# A minibinder for a LysR substrate-binding domain

The target, a LysR substrate-binding domain-containing protein from Pseudomonadota: MQVGEPSDPAVGAIKIGEVPRIVVAAPSLLADQPVPTQAADLATLPWLALRTYYRNEVALTHAQTGETCRLAIRPRVSTDSLYALRTACLMGLGACIGSAWLLDDDIAQGRLVRLAPQWQAAALPVYLGYPQAAFYPSRLLRFVAAMREAMPALIPR

The starting design, a 77-residue minibinder: MSTVDYILDFFRNDHDDPDVRPFTVIIPMDNFKRIVVRYGKDDDGDLIVIVDTRIRRNADDDDDDDYDVKRNTLKLN

Here is the predicted structure of the unmutated complex.
Amino acid sequence: MQVGEPSDPAVGAIKIGEVPRIVVAAPSLLADQPVPTQAADLATLPWLALRTYYRNEVALTHAQTGETCRLAIRPRVSTDSLYALRTACLMGLGACIGSAWLLDDDIAQGRLVRLAPQWQAAALPVYLGYPQAAFYPSRLLRFVAAMREAMPALIPR
Amino acid sequence: MSTVDYILDFFRNDHDDPDVRPFTVIIPMDNFKRIVVRYGKDDDGDLIVIVDTRIRRNADDDDDDDYDVKRNTLKLN
């Protein structure tokens, strides 16, 4: 099993999947325009940057073909606050990129719409962390195995 | 089915294992969101599984009081 961070030897970690990062905007940003389907069309939108992940350039990959696209952006807002970014995005001030797992509910509830849905930014790895031990409970081992098998189906598209 | 629902179903359906040792699992989904699975006891002393979804307000914020938390629990009896 993969052990955890070097600075915490009491913690083990195992990768259980990846979550894609996706481009979203409020429907109000688009007004009556169709949802962009091509990565290059995103360059004409206002942008919001989350400095943890991107600043002046977004790199997108087509999920099926592997084609890459790099877009220069000039963010209207650049922040390290998730709440500021999400609030600005919900107000229709620009497009942004976030993990599909984080944005799942906003998309399901119609507050945000995914743009260029066949394109994604680099995925974030998902780890399962637990205390290191010489022997693990059998239920923990079965739980880890179950999560690794289920994660592709559980991650929103 | 949400990830939390899947986790609850796992524990709901896994009830014949003689190894009852508790454990804690943290699933950091990204820099802002994580799921914490652990054991606890309810007010009656019955063993429960607790599944918390925690969302940070800021990536650089180390203050645990700045989380939005949604808690789900399941009795294991």
């Amino acid at each position: 099993m993969q052990v955890g961070e070097p600075s915490d030897p009491a913690v083990g970690a195992i990768k259980i999947g990846e979550v894609p990062r996706i481009v979203v905007a409020a429907p109000s940003l688009l007004a009556d325009q169709p949802v962009p389907t091509q990565a290059a069309d995103l360059a004409t939108l206002p942008w919001l940057a989350l400095r943890t992940y991107y600043r002046n350039e977004v790199a997108l990959t087509h999920a099926q073909t592997g084609e890459t696209c790099r877009l220069a952006i000039r963010p209207r807002v650049s922040t390290d606050s998730l709440y500021a970014l999400r609030t600005a995005c919900l107000m229709g001030l620009g497009a942004c990129i976030g993990s599909a797992w984080l944005l799942d509910d906003d998309i399901a509830q119609g507050r945000l719409v995914r743009l260029a849905p066949q394109w994604q930014a680099a995925a974030l790895p998902v780890y399962l962390g637990y205390p290191q031990a010489a022997f693990y409970p059998s239920r923990l081992l079965r739980f880890v195995a179950a999560m690794r098998e289920a994660m592709p189906a559980l991650i929103p598209r | 089915m949400s990830t939390v629902d899947y986790i609850l179903d796992f524990f709901r359906n896994d009830h014949d294992d003689p190894d009852v040792r508790p454990f804690t699992v943290i699933i950091p989904m990204d820099n802002f969101k994580r799921i914490v699975v652990r054991y606890g006891k309810d007010d009656d002393g019955d063993l429960i599984v607790i599944v918390d979804t925690r969302i940070r307000r800021n990536a650089d914020d180390d203050d645990d009081d700045d989380y939005d938390v949604k808690r789900n629990t399941l009795k294991l009896n």

The binder's first helix lies against a helical face of the target that includes Phe143, Met147 and Leu154, while nearby binder aspartates form salt bridges with target Arg139 and Arg142. The binder's first strand pairs with the target backbone at Gly129 and continues toward target Trp101.

None of these binders has been made or tested, so all structures and binding effects are predictions. The starting design is the current lead until a variant improves on it.

## Trial 1: F23L

The F23L form of the binder is predicted to grip the target far less tightly. Phe23, in the binder's first strand, rests against target Pro137, Arg139 and Leu140. With leucine, no reliable bound arrangement emerges, suggesting that greasiness alone cannot replace the flat ring.

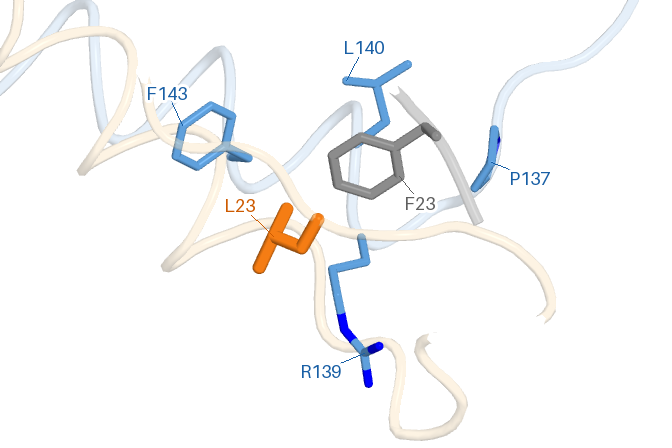
F23L overlaid on the earlier pose near target Pro137, Arg139 and Leu140, with the old side chain gray, the new one orange and target residues blue. Each close-up shows one of several predicted models, with close polar atoms joined by dashes; the text goes by what most predictions agree on, which may be fewer bonds.

## Trial 2: F23L/R57P

The modeled complex suggests that F23L/R57P greatly loosens binding relative to the current lead. Binder Arg57, in a loop, only grazes target Tyr83. The variant's placement is uncertain, and since F23L does this alone, the proline evidently offers no rescue.

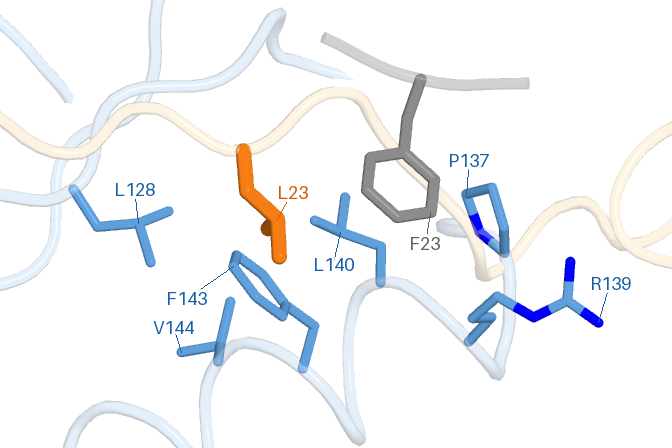
F23L from the double edit, overlaid on the earlier pose near target Pro137, Arg139 and Leu140.

## Trial 3: F23A

The binder is altered by F23A, and its predicted grip loosens sharply. No dependable docking remains. Alanine's methyl group probably leaves empty most of the space the ring fills beside target Pro137 and Leu140.

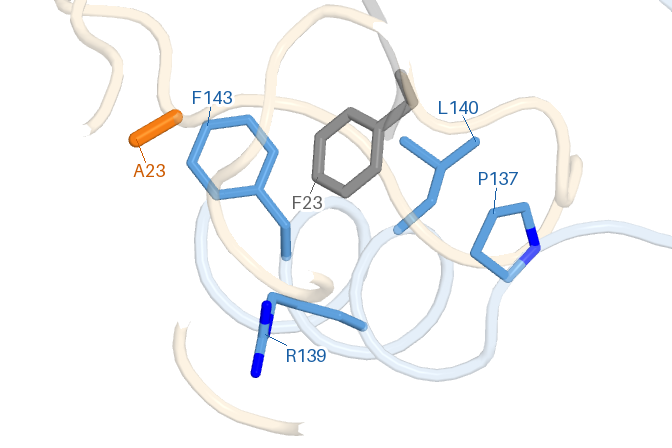
F23A overlaid on the earlier pose near target Pro137, Arg139 and Leu140.

## Trial 4: F23M/R57M

F23M/R57M yields a binder expected to grip far less firmly than the current lead, with no trustworthy placement. Flexible methionine may be a poor substitute for the rigid Phe23 ring, though the loss of the binder's Arg57 charge near target Tyr83 could also contribute.

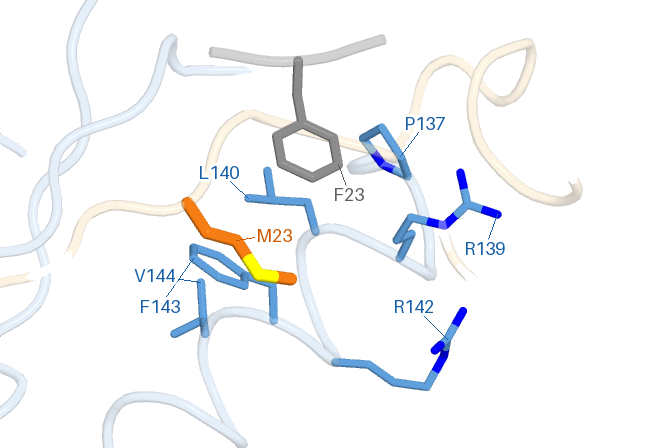
F23M overlaid on the earlier pose near target Pro137, Arg139 and Leu140.

## Trial 5: P22L

If P22L goes ahead, the current lead is predicted to remain much the better binder. Binder Pro22 has no steady target contact, so contacts do not explain why the complex becomes uncertain. The proline may shape the loop that positions binder Phe23.

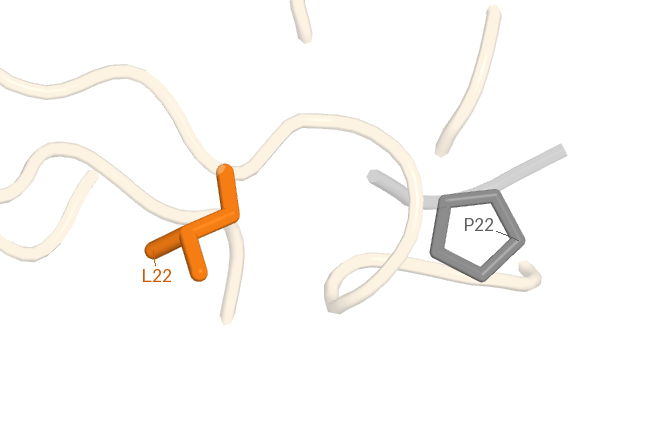
P22L overlaid on the earlier pose, with no target residue close enough to draw.

## Trial 6: T24M

The T24M form is computed to hold the target far less tightly. Binder Thr24 merely brushes target Gly129, Tyr130 and Pro131, too little to explain the variant's unresolved placement. Threonine's branched side chain favors strands, so it may support the binder's own structure.

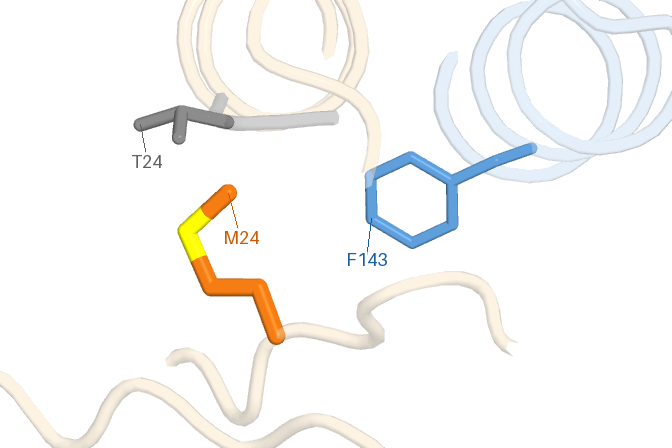
T24M overlaid on the earlier pose near target Phe143.

## Trial 7: F23W/A59V

Modeling suggests that F23W/A59V greatly loosens binding, leaving no convincing complex. Tryptophan keeps an aromatic ring at binder position 23 but may be too bulky beside target Pro137 and Leu140. Binder Ala59, in a loop, hardly reaches target Asp80, and the effects of the two edits cannot be separated.

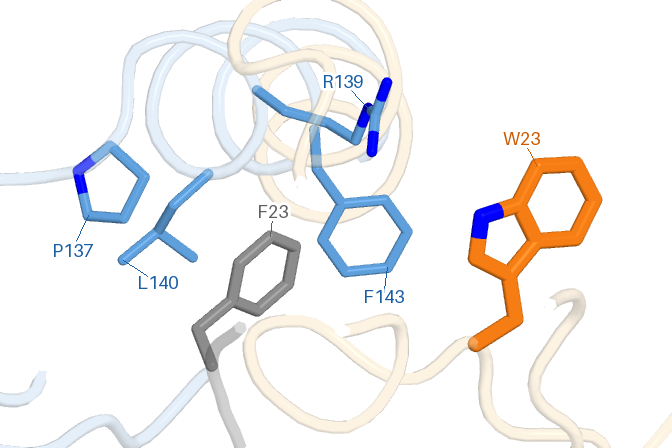
F23W overlaid on the earlier pose near target Pro137, Arg139 and Leu140.

## Trial 8: D30L

With D30L, the binder's predicted grip becomes much looser. Asp30, at the end of the binder's first strand, hydrogen-bonds to target Ser99. Leucine's side chain cannot do so, which plausibly explains why the variant finds no clear seat.

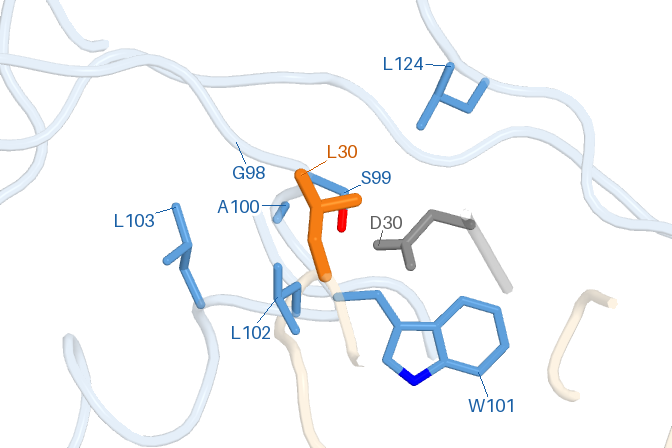
D30L overlaid on the earlier pose near target Ser99, Trp101 and Leu124.

## Trial 9: S2G

S2G yields a binder predicted to grip far less firmly than the current lead. Binder Ser2 only skims target Leu154, so contacts hardly account for the loss of a credible complex. Glycine might destabilize the start of the adjoining helix.

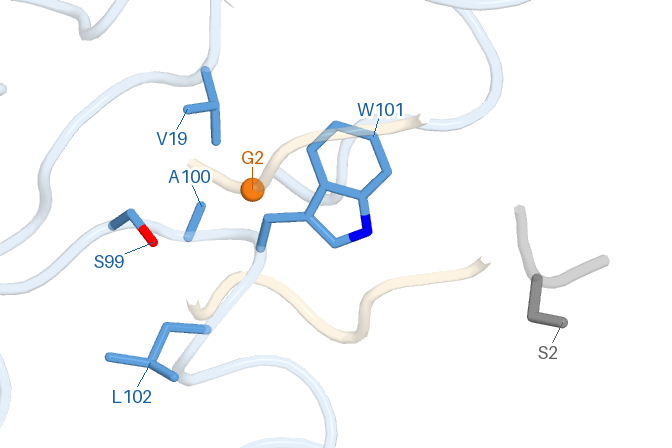
S2G overlaid on the earlier pose, with target Val19, Ser99 and Trp101 drawn.

## Trial 10: M29P

If M29P is adopted, the current lead is expected to stay well ahead as a binder. Binder Met29 leans on target Trp101, whereas the variant cannot be placed reliably. Proline shortens the side chain and removes a backbone NH, probably distorting the first strand.

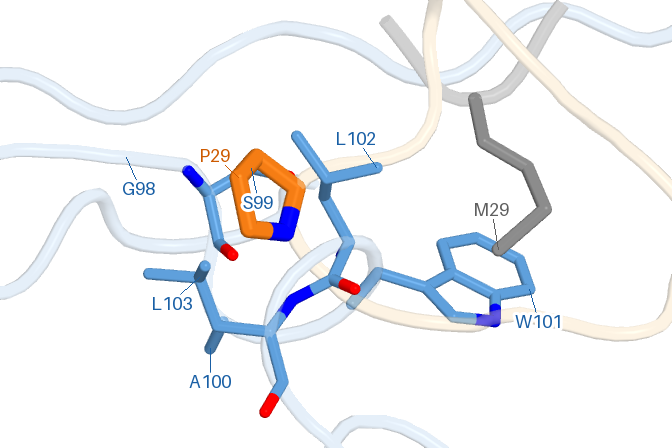
M29P overlaid on the earlier pose near target Ser99, Trp101 and Leu102.

## Trial 11: F11H

The F11H form is predicted to grip far less tightly, and its position becomes uncertain. Phe11, on the binder's first helix, nestles against target Arg139 and Phe143. The smaller, more polar histidine ring likely suits this spot poorly.

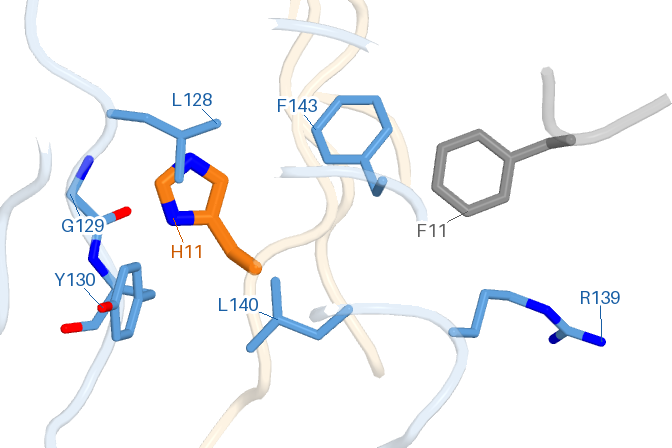
F11H overlaid on the earlier pose near target Arg139, Leu140 and Phe143.

## Trial 12: Y6W/D68N

The model suggests that Y6W/D68N greatly loosens binding and gives no dependable complex. Tyr6, in the binder's helix, contacts target Ala146, Met147, Ala150 and Leu154 and hydrogen-bonds to the Ala146 backbone. Tryptophan lacks the hydroxyl and needs more room. Binder Asp68, in the fourth strand, has no steady target contact here, but neither edit is tested alone.

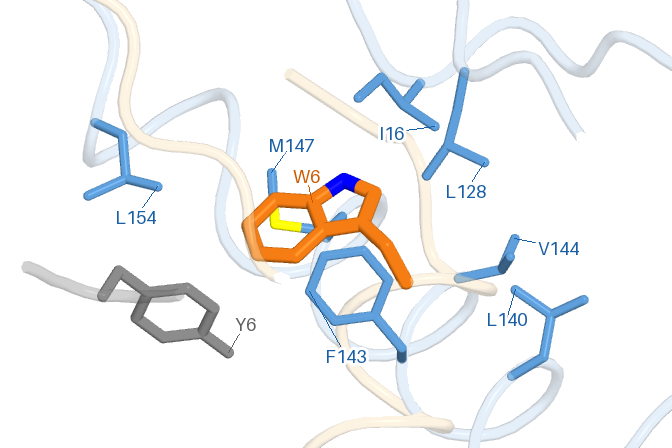
Y6W overlaid on the earlier pose near target Phe143, Met147 and Leu154.

## Trial 13: N31P

The binder is altered by N31P, and its predicted grip tightens. Binder Asn31, in the loop after the first strand, only grazes target Thr52 and Tyr53. Pro31 settles against target Val3 and Tyr53, and its ring may also stiffen the turn.

Elsewhere, binder Asp19 gains hydrogen bonds to target Ser138 and Arg139, and binder Tyr39 comes to rest against Arg139. Binder Phe10 loses its packing with Arg139, Asp14 its backbone hydrogen bond to that arginine, and Tyr6 its packing with target Ala146. The N31P variant becomes the current lead.

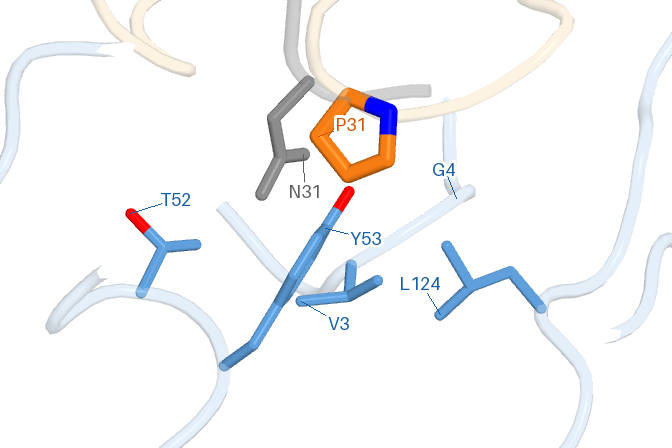
N31P beside target Val3, Thr52 and Tyr53.

## Trial 14: Y39F

Y39F yields a binder computed to grip far less firmly than the current lead. Tyr39, in the binder's second strand, both lies against target Arg139 and hydrogen-bonds to it. Phenylalanine removes only the hydroxyl, yet the docking becomes unreliable, which points to that bond being important. The lead keeps Tyr39.

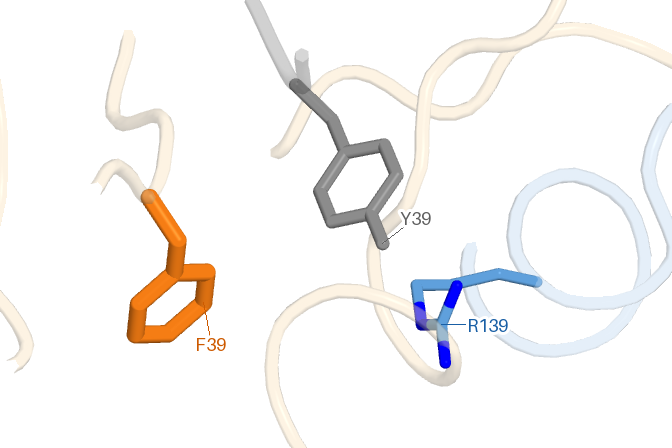
Y39F overlaid on the earlier pose beside target Arg139.

## Trial 15: P28Y

If P28Y goes ahead, the current lead is predicted to be outperformed. Binder Pro28 contacts target Tyr127 but has no backbone NH for strand pairing. Tyr28 keeps that contact, adds a backbone-to-backbone hydrogen bond with Tyr127, reaches target Pro6 and hydrogen-bonds to the target's Gly4 backbone. Longer strand pairing and a larger contact surface probably both help.

Binder Asp30 also gains a hydrogen bond to target Trp101 and packing with Trp101 and Leu124. Binder Met29 leaves Trp101, Pro31 leaves target Val3, and Tyr6 loses its hydrogen bond to target Ala146. The current lead now carries P28Y/N31P.

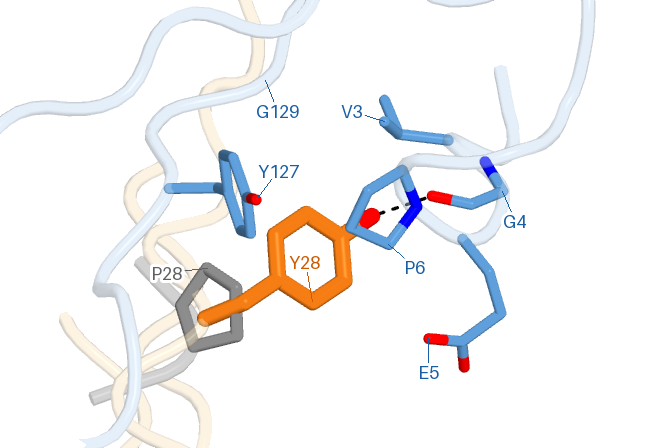
P28Y beside target Gly4, Pro6 and Tyr127.

## Trial 16: T3I/R57N

The T3I/R57N form is predicted to grip more tightly than the current lead. Thr3, in the binder's first helix, scarcely reaches target Met147, Met151 and Leu154. Nonpolar Ile3 fits against the greasy patch of Met151, Leu154 and Ile155.

In the lead, binder Arg57 by now lies against target Tyr83 and shares a backbone hydrogen bond with Leu82. Asn57 keeps both, contacts and hydrogen-bonds to target Ser81, and bonds to the Leu82 and Tyr83 backbones, a role that suits its short amide. Either edit could supply the gain, and both are carried forward.

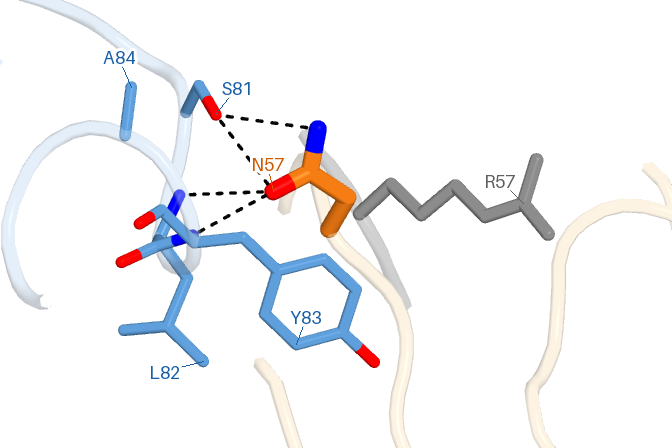
R57N beside target Ser81, Leu82, Tyr83 and Ala84.

## The final design

The best design carries T3I/P28Y/N31P/R57N. It is predicted to bind far better than the starting design, with a confidently modeled interface.

Its sequence: MSIVDYILDFFRNDHDDPDVRPFTVIIYMDPFKRIVVRYGKDDDGDLIVIVDTRIRNNADDDDDDDYDVKRNTLKLN

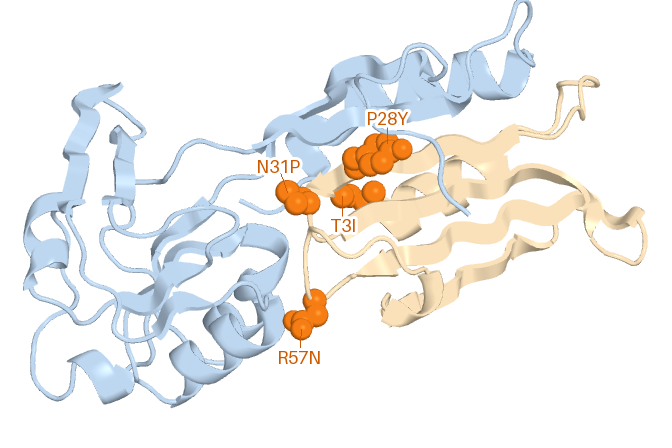
The final complex, with the target pale blue, the binder pale orange and the side chains that differ from the start as orange spheres.

## What this target wants from a binder

The predictions favor a nonpolar helix face, formed by binder Ile3, Tyr6, Ile7, Phe10 and Phe11, against the target surface running from Phe143 to Ile155. Around target Arg139 they favor phenylalanines at binder positions 11 and 23 and a tyrosine hydroxyl at 39, with Asp14 and Asp17 meeting the charges of target Arg139 and Arg142.

Along the target's strand, they favor backbone pairing from binder Ile26 and Tyr28 to target Gly129 and Tyr127. Beyond it, they favor a hydrogen-bonding aspartate at binder position 30 for target Ser99 and Trp101, and proline at 31 against target Tyr53. A short amide at binder position 57 appears to suit target Ser81 to Tyr83, though it is tested only together with Ile3.

The predictions argue against replacing binder Phe23, making position 11 polar, removing the hydrogen-bonding groups at 30 and 39, or placing proline at 28 or 29 within the first strand. They also caution against treating binder Ser2, Pro22 and Thr24 as free to change merely because they make little contact with the target.